We are looking at a surface made of two parts: a long helix, where valines lie among lysines and glutamines, and a set of strands and loops rich in isoleucine. It belongs to a DUF874 family protein from Helicobacter pylori, and our 87-residue minibinder covers it with two helices.

Here is the target: MDKQIELEQEKKEAENARDRANRSGIELEQEKQKTSNIETNNQIKVEQEQQKTIKEQKDLVKEQKDLVKEQKDLVKEQKDLVKEQKDLVKKAEQNCQENHSQFFIKKLGIKGGIAIEIEAECKTPK

And here is the starting binder: SKEEKKAAKEILKELRKLNQKILELIAEKIAKSPKSASKILDAGLDAYMEALDKFADLITKGADAEAAEKLADEILEKADEAIDKAS

Predicted complex (target, then binder):
Amino acid sequence: MDKQIELEQEKKEAENARDRANRSGIELEQEKQKTSNIETNNQIKVEQEQQKTIKEQKDLVKEQKDLVKEQKDLVKEQKDLVKEQKDLVKKAEQNCQENHSQFFIKKLGIKGGIAIEIEAECKTPK
Amino acid sequence: SKEEKKAAKEILKELRKLNQKILELIAEKIAKSPKSASKILDAGLDAYMEALDKFADLITKGADAEAAEKLADEILEKADEAIDKAS
């Protein structure tokens, strides 16, 4: 009779110990899920910050590229102006020669740091 | 980038120096050979337009100032030869 009562108490204590172990296992799994969620959220935040940084770098590169293109276009416009000046000088020479006159370049220089100044004269021979 | 913006400004500085040297070379040769002035000007302005064209390409490529200086020396030498031949 005493032996049987002790056995039943040992069974209850074993069942209580398994229940505590099962609750501890559930709590551990819940903490693992919380930790995993925190790590996922932190990774998402890091990725969002990286994308923002990449976009800012792309915007800066685009702004620099636009500035370089502007400088290139200014140089091309200067080339077109020089071509127009050359064509005008050639036409003036042709007209001068058709009038049996001598063509002279009086002045050649840079005006305003970038523009070419060309002054020409057509003189009748003596 | 900041380096590209600085490089473009240095390329333009080299271009302005080259253009001034080409014009000085044209003016000098015209003064020595006035009867060849039209041919000298034609050859010299062709070199001037080539300088503008090639330096626009350098700006697009993002070249550095050392590349611009080397190209300027090459263009000036070629311009001198063309202007001398026109004289």

Every structure and binding effect we discuss is computed rather than measured. Each step modifies the best binder so far, which we call the reference.

We begin in helix 1. With Lys5→Ala, the binder may well bind far more avidly. The starting design has no reliable placement on the target, whereas Ala5 now rests against target Gln64. Alanine favors a helix, and shedding a positive charge may help near so many target lysines, though one small contact hardly explains the size of the gain. We keep it.

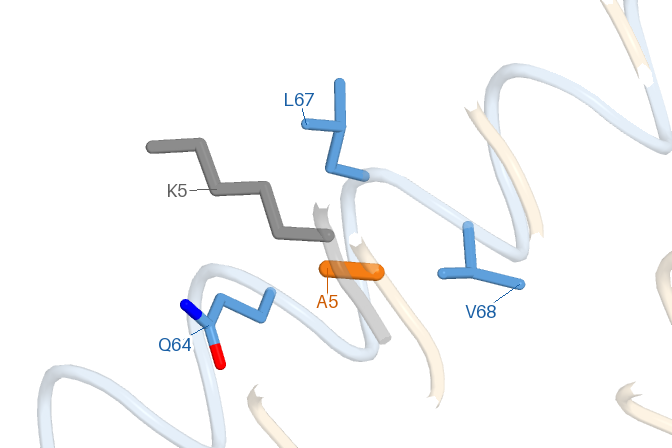
Lys5→Ala, with the old side chain in gray, the new in orange, and target Gln64, Leu67 and Val68 in blue. In every panel, a dashed line is a polar contact in that particular model; the text counts only contacts that most of the models share.

The predicted consequence of Ala56→Leu, in helix 2, is weakened binding. Alanine fits against target Val75 and Lys76, while leucine meets Lys72 instead, and helix 1 loses its contacts with target Gly109 and Gly113. The extra bulk seems to displace the binder, so alanine stays.

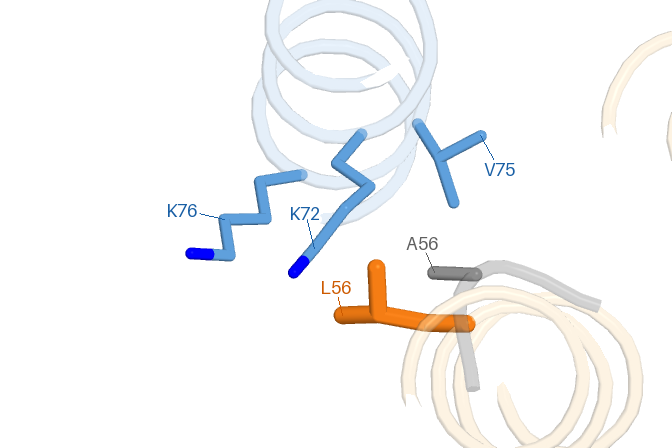
Ala56→Leu beside target Lys72, Val75 and Lys76.

Now take Asn19→Leu/Leu23→Val in helix 1, and its computed effect on complex formation: a gain. Position 19 trades a hydrogen bond to the backbone of target Gly113 for nonpolar contact with Ile114. Valine keeps target Leu108 and Ile110 but releases Gly109 and Ile116. Both side chains suit a hydrophobic patch, though we cannot divide the credit. The pair joins the reference.

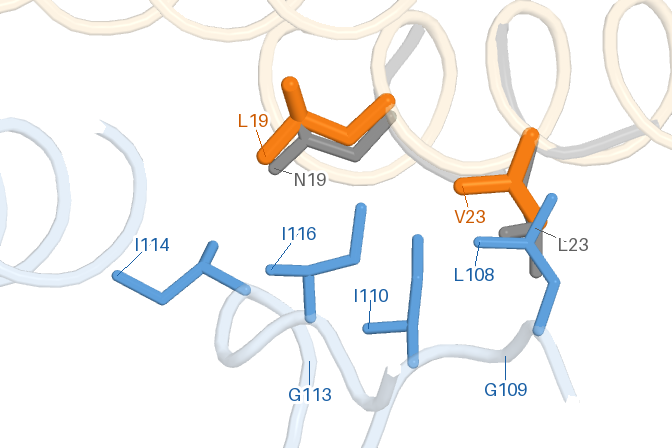
Asn19→Leu/Leu23→Val among target Leu108, Gly109, Ile110, Gly113, Ile114 and Ile116.

Lys9→Asp is expected to leave the complex about unchanged. This helix 1 lysine only grazes target Gln71, and aspartate finds no lasting partner, which may be why reversing the charge matters so little. We retain lysine.

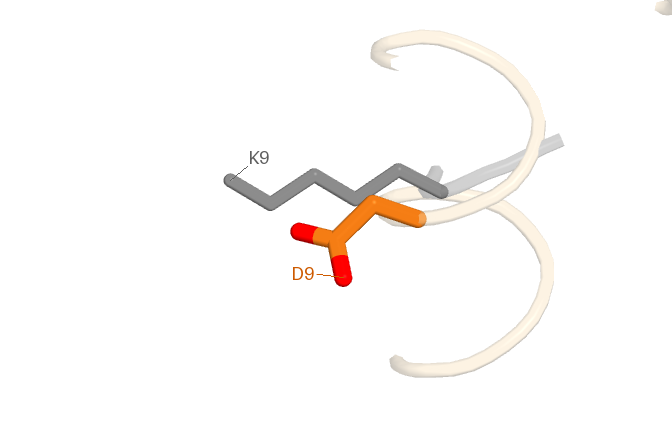
Lys9→Asp, with no target residue near enough to draw.

After Leu45→Phe, the binder is predicted to lose affinity. From helix 2, leucine spans both parts of the target, touching Val82 and Lys86 on the helix and Ile116 and Ile118 on a strand. The ring exchanges Val82 for Val89, suggesting that it cannot sit where leucine does. We set it aside.

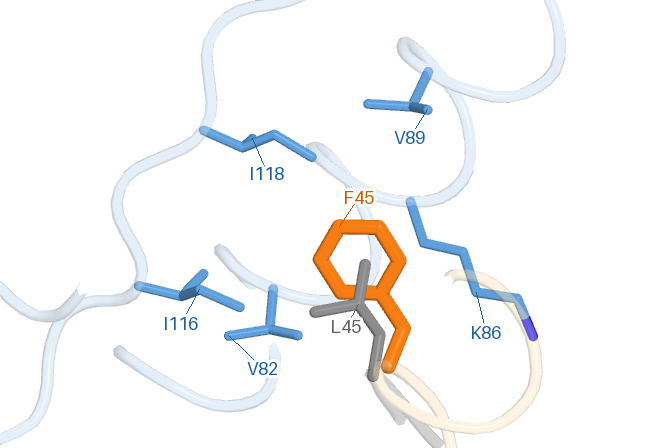
Leu45→Phe with target Val82, Lys86, Val89, Ile116 and Ile118.

Lys2→Ile/Ala37→Ile is roughly neutral for modelled binding. Position 2, in a loop, swaps a backbone hydrogen bond to target Gln64 for contact with target Leu60. In helix 2, Ile37 engages target Phe103 and Ile105 where alanine only brushed Ile105, but binder Leu41 leaves target Leu108. Gains and losses may cancel, and neither substitution is kept.

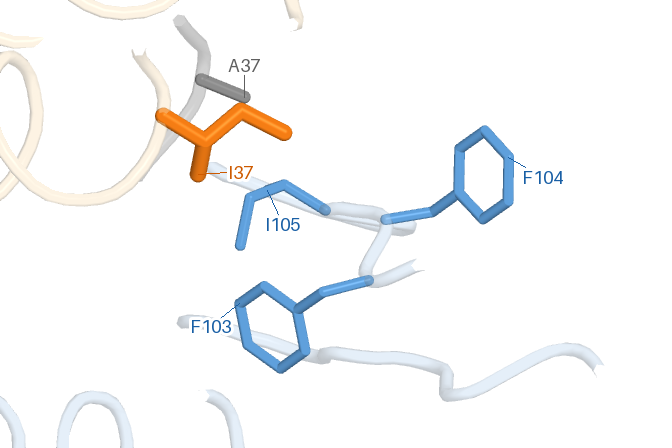
Ala37→Ile near target Phe103, Phe104 and Ile105.

With Leu52→Ile, the binder is expected to hold the target less tightly. This helix 2 position keeps target Val75 and Lys79 but trades Gln78 for Ile114, and other binder residues lose contact with target Val75 and Val82. Branching next to the backbone probably disturbs the fit along the target helix. Leucine stays.

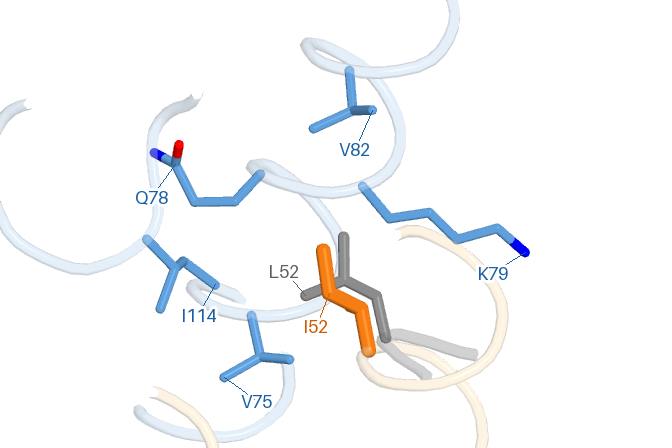
Leu52→Ile with target Val75, Gln78, Lys79, Val82 and Ile114.

The computed consequence of Leu45→Trp is greatly weakened binding. Tryptophan adds target Gln85 and Val89 but gives up Ile116, and binder Leu15, Tyr48 and Ala56 each lose a contact. Taken with phenylalanine, this suggests a space that tolerates a ring less the larger it is. The reference stands.

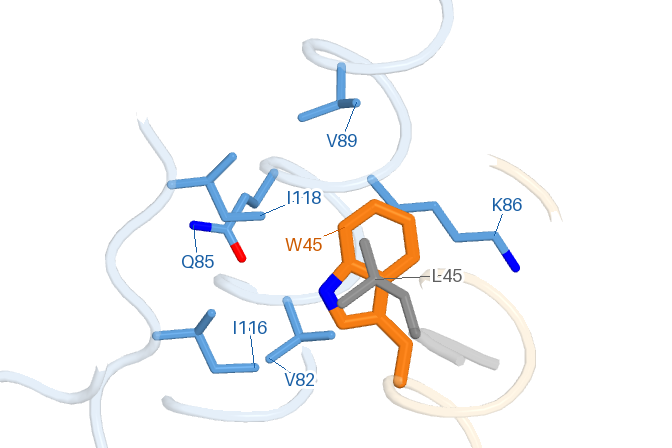
Leu45→Trp amid target Val82, Gln85, Lys86, Val89, Ile116 and Ile118.

Next comes Val23→Phe, and its predicted effect on the complex: a loss. The ring adds target Gly109 and Ile116 to valine's Leu108 and Ile110, yet binder Arg16 leaves target Gly113 and binder Leu45 leaves target Ile118. Touching more at one spot apparently costs packing elsewhere, so we keep valine.

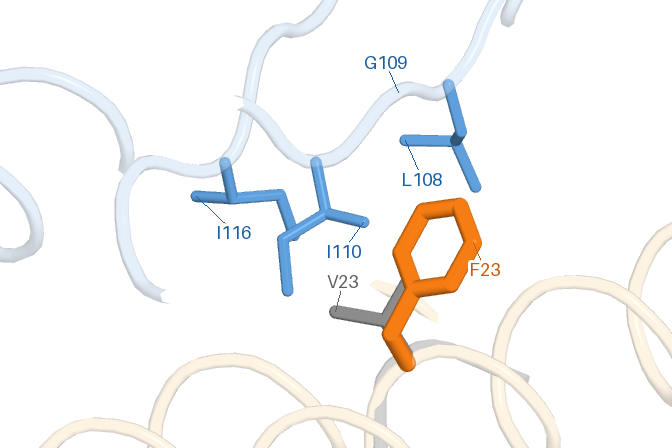
Val23→Phe against target Leu108, Gly109, Ile110 and Ile116.

Glu4→Pro is expected to strengthen the complex. Glutamate scarcely reaches target Val68, whereas proline settles against Gln64. Its binder neighbor Ala5 gains a backbone hydrogen bond to that glutamine and contact with target Leu67. Proline is well tolerated at the start of a helix, and its rigidity may steady this end of helix 1. We carry it forward.

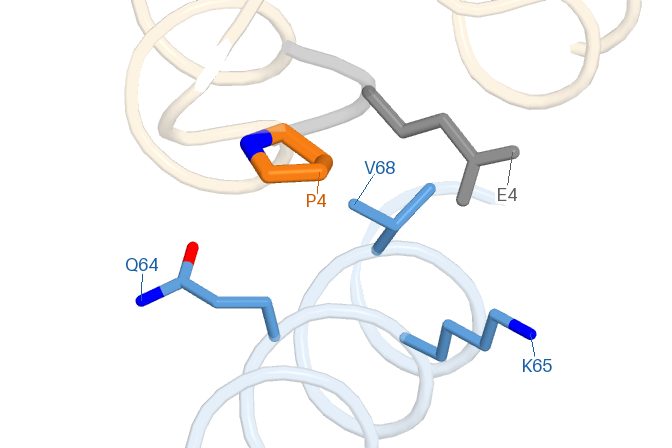
Glu4→Pro beside target Gln64, Lys65 and Val68.

After Leu52→Thr, predicted affinity falls below that of the reference. Threonine only skims target Val75, Gln78 and Lys79, all of which leucine presses against. It is shorter, more polar and branched like isoleucine, so leucine's reach and shape appear to matter. We discard it.

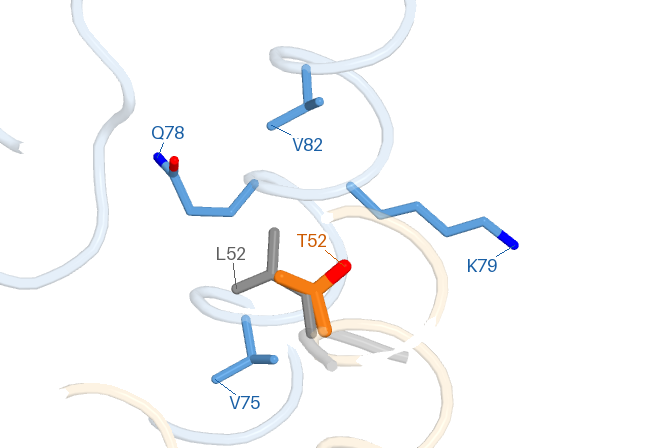
Leu52→Thr facing target Val75, Gln78, Lys79 and Val82.

Ser38→Ala, in helix 2, is about neutral for computed binding. Serine's hydrogen bond to target Glu93 gives way to packing against Glu93 and Phe103, seemingly an even exchange. Serine remains.

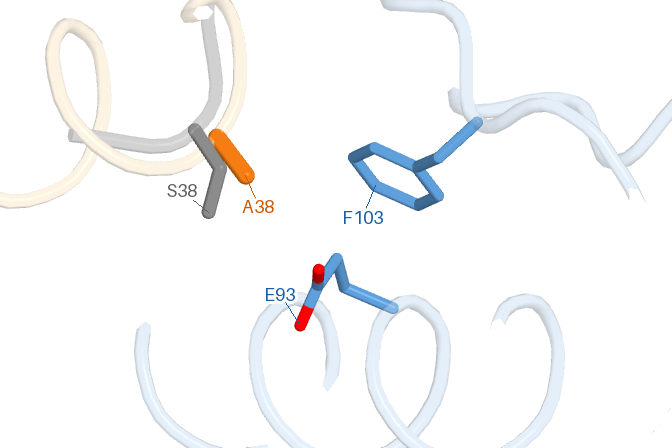
Ser38→Ala with target Glu93 and Phe103.

With Leu19→Gln, the binder is predicted to bind much as before. Leucine leans on target Ile114, while glutamine hydrogen-bonds to that residue's backbone and touches Ile110. Nearby contacts come and go. A polar side chain can evidently serve here, perhaps because it finds a backbone partner, but we stay with leucine.

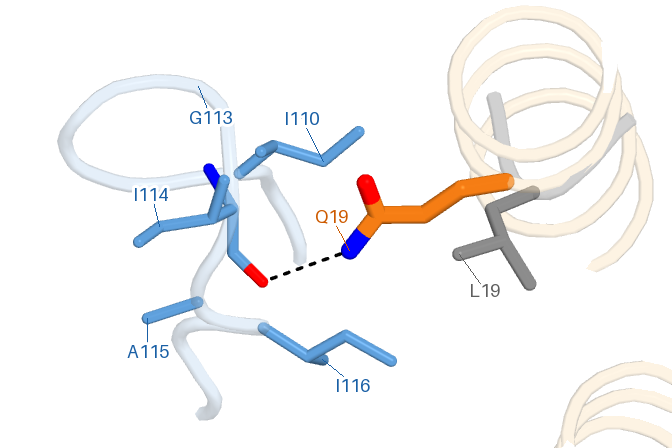
Leu19→Gln near target Ile110, Gly113, Ile114, Ala115 and Ile116.

The modelled consequence of Leu15→Phe, in helix 1, is weaker binding. Leucine rests on target Val75, but the ring makes no stable contact, and binder Ala5 loses target Gln64 and Leu67. A poorly accommodated ring may shift the end of the helix. We leave it out.

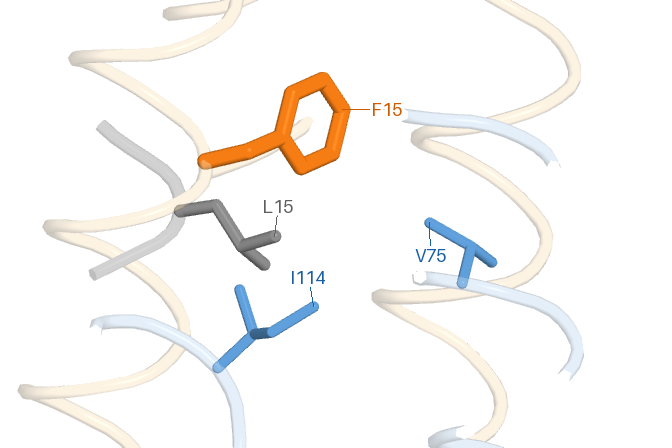
Leu15→Phe with target Val75 and Ile114.

Consider Leu41→Phe/Asp46→Tyr in helix 2, and its predicted effect on complex formation: a large loss. Position 41 keeps target Ile105 but moves from Leu108 to Val89 and Ile118. Position 46 surrenders its salt bridge with target Lys86 and finds nothing steady in return. Crowding, the lost charge pair or both could be responsible, and we keep neither substitution.

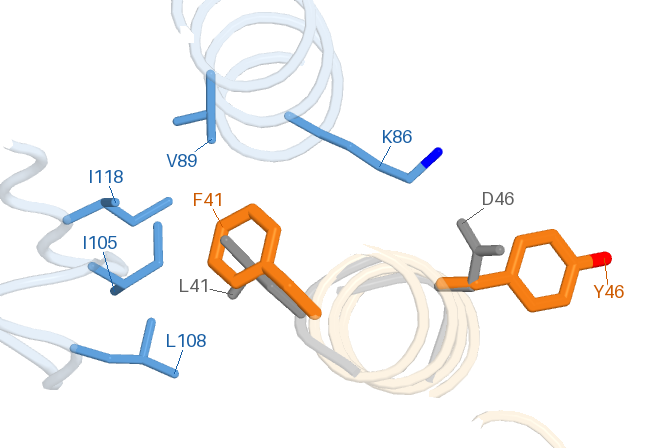
Leu41→Phe/Asp46→Tyr among target Lys86, Val89, Ile105, Leu108 and Ile118.

Ala56→Gln is expected to weaken the complex severely. Glutamine leaves target Val75 and Lys76 for Lys72, even hydrogen-bonding to its backbone, while binder Leu15 loses target Val75. Larger side chains, polar and nonpolar, have now both done worse here, which points to limited room. Alanine stays.

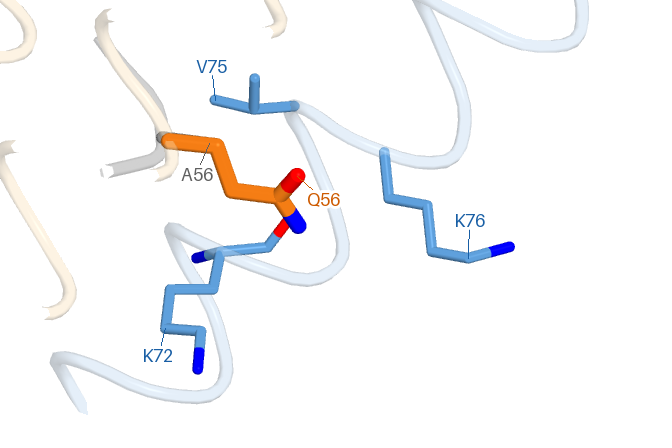
Ala56→Gln beside target Lys72, Val75 and Lys76.

After Asp42→Leu, in helix 2, the binder is predicted to gain affinity. Aspartate forms salt bridges with target Lys86 and Lys90. Leucine lies against both lysines and Val89, and binder Leu19 and Gln20 pick up target Ile110. Much of a lysine is hydrocarbon, and covering it may be worth more here than pairing charges. We adopt it.

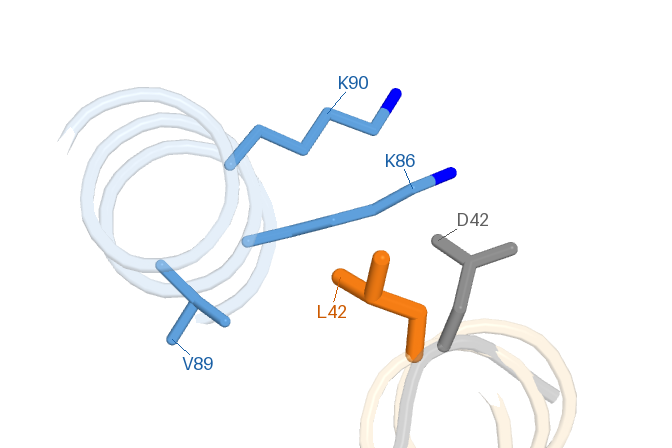
Asp42→Leu against target Lys86, Val89 and Lys90.

That gives us the best design, Glu4→Pro/Lys5→Ala/Asn19→Leu/Leu23→Val/Asp42→Leu, with a confidently modelled interface and far better predicted binding than the start.

Its sequence is: SKEPAKAAKEILKELRKLLQKIVELIAEKIAKSPKSASKILLAGLDAYMEALDKFADLITKGADAEAAEKLADEILEKADEAIDKAS

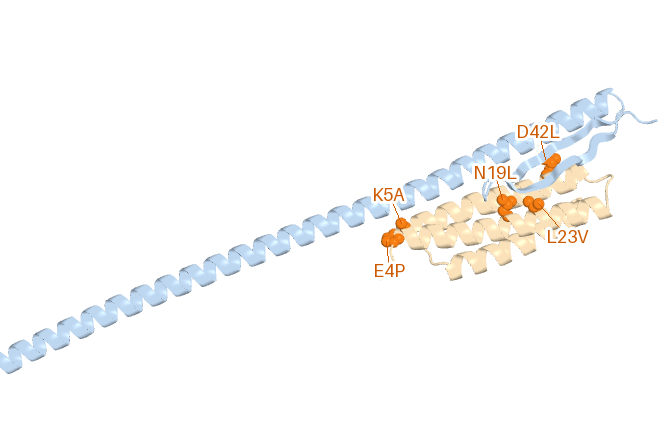
The whole final complex, with the target in pale blue, the binder in pale orange and the substituted side chains as orange spheres.

So what does this target want? The predictions favor aliphatic side chains of carefully matched size. Along the target helix, binder leucines 15, 42, 45 and 52 cover valines and lysines, with Pro4 and Ala5 seated by target Gln64. On the strands and loop, binder Leu19, Val23, Ile26, Ile30, Leu41 and Tyr48 meet hydrophobic residues, although glutamine does about as well at 19. Binder Asp46 and Asp53 pair with target Lys86 and Lys79, but neither is tested alone, and at 42 leucine is preferred to aspartate.

The predictions argue against aromatic rings at binder positions 15, 23 and 45, against branching near the backbone at 52, and against outgrowing alanine at 56. They favor side chains that fit their own site while letting both helices stay seated.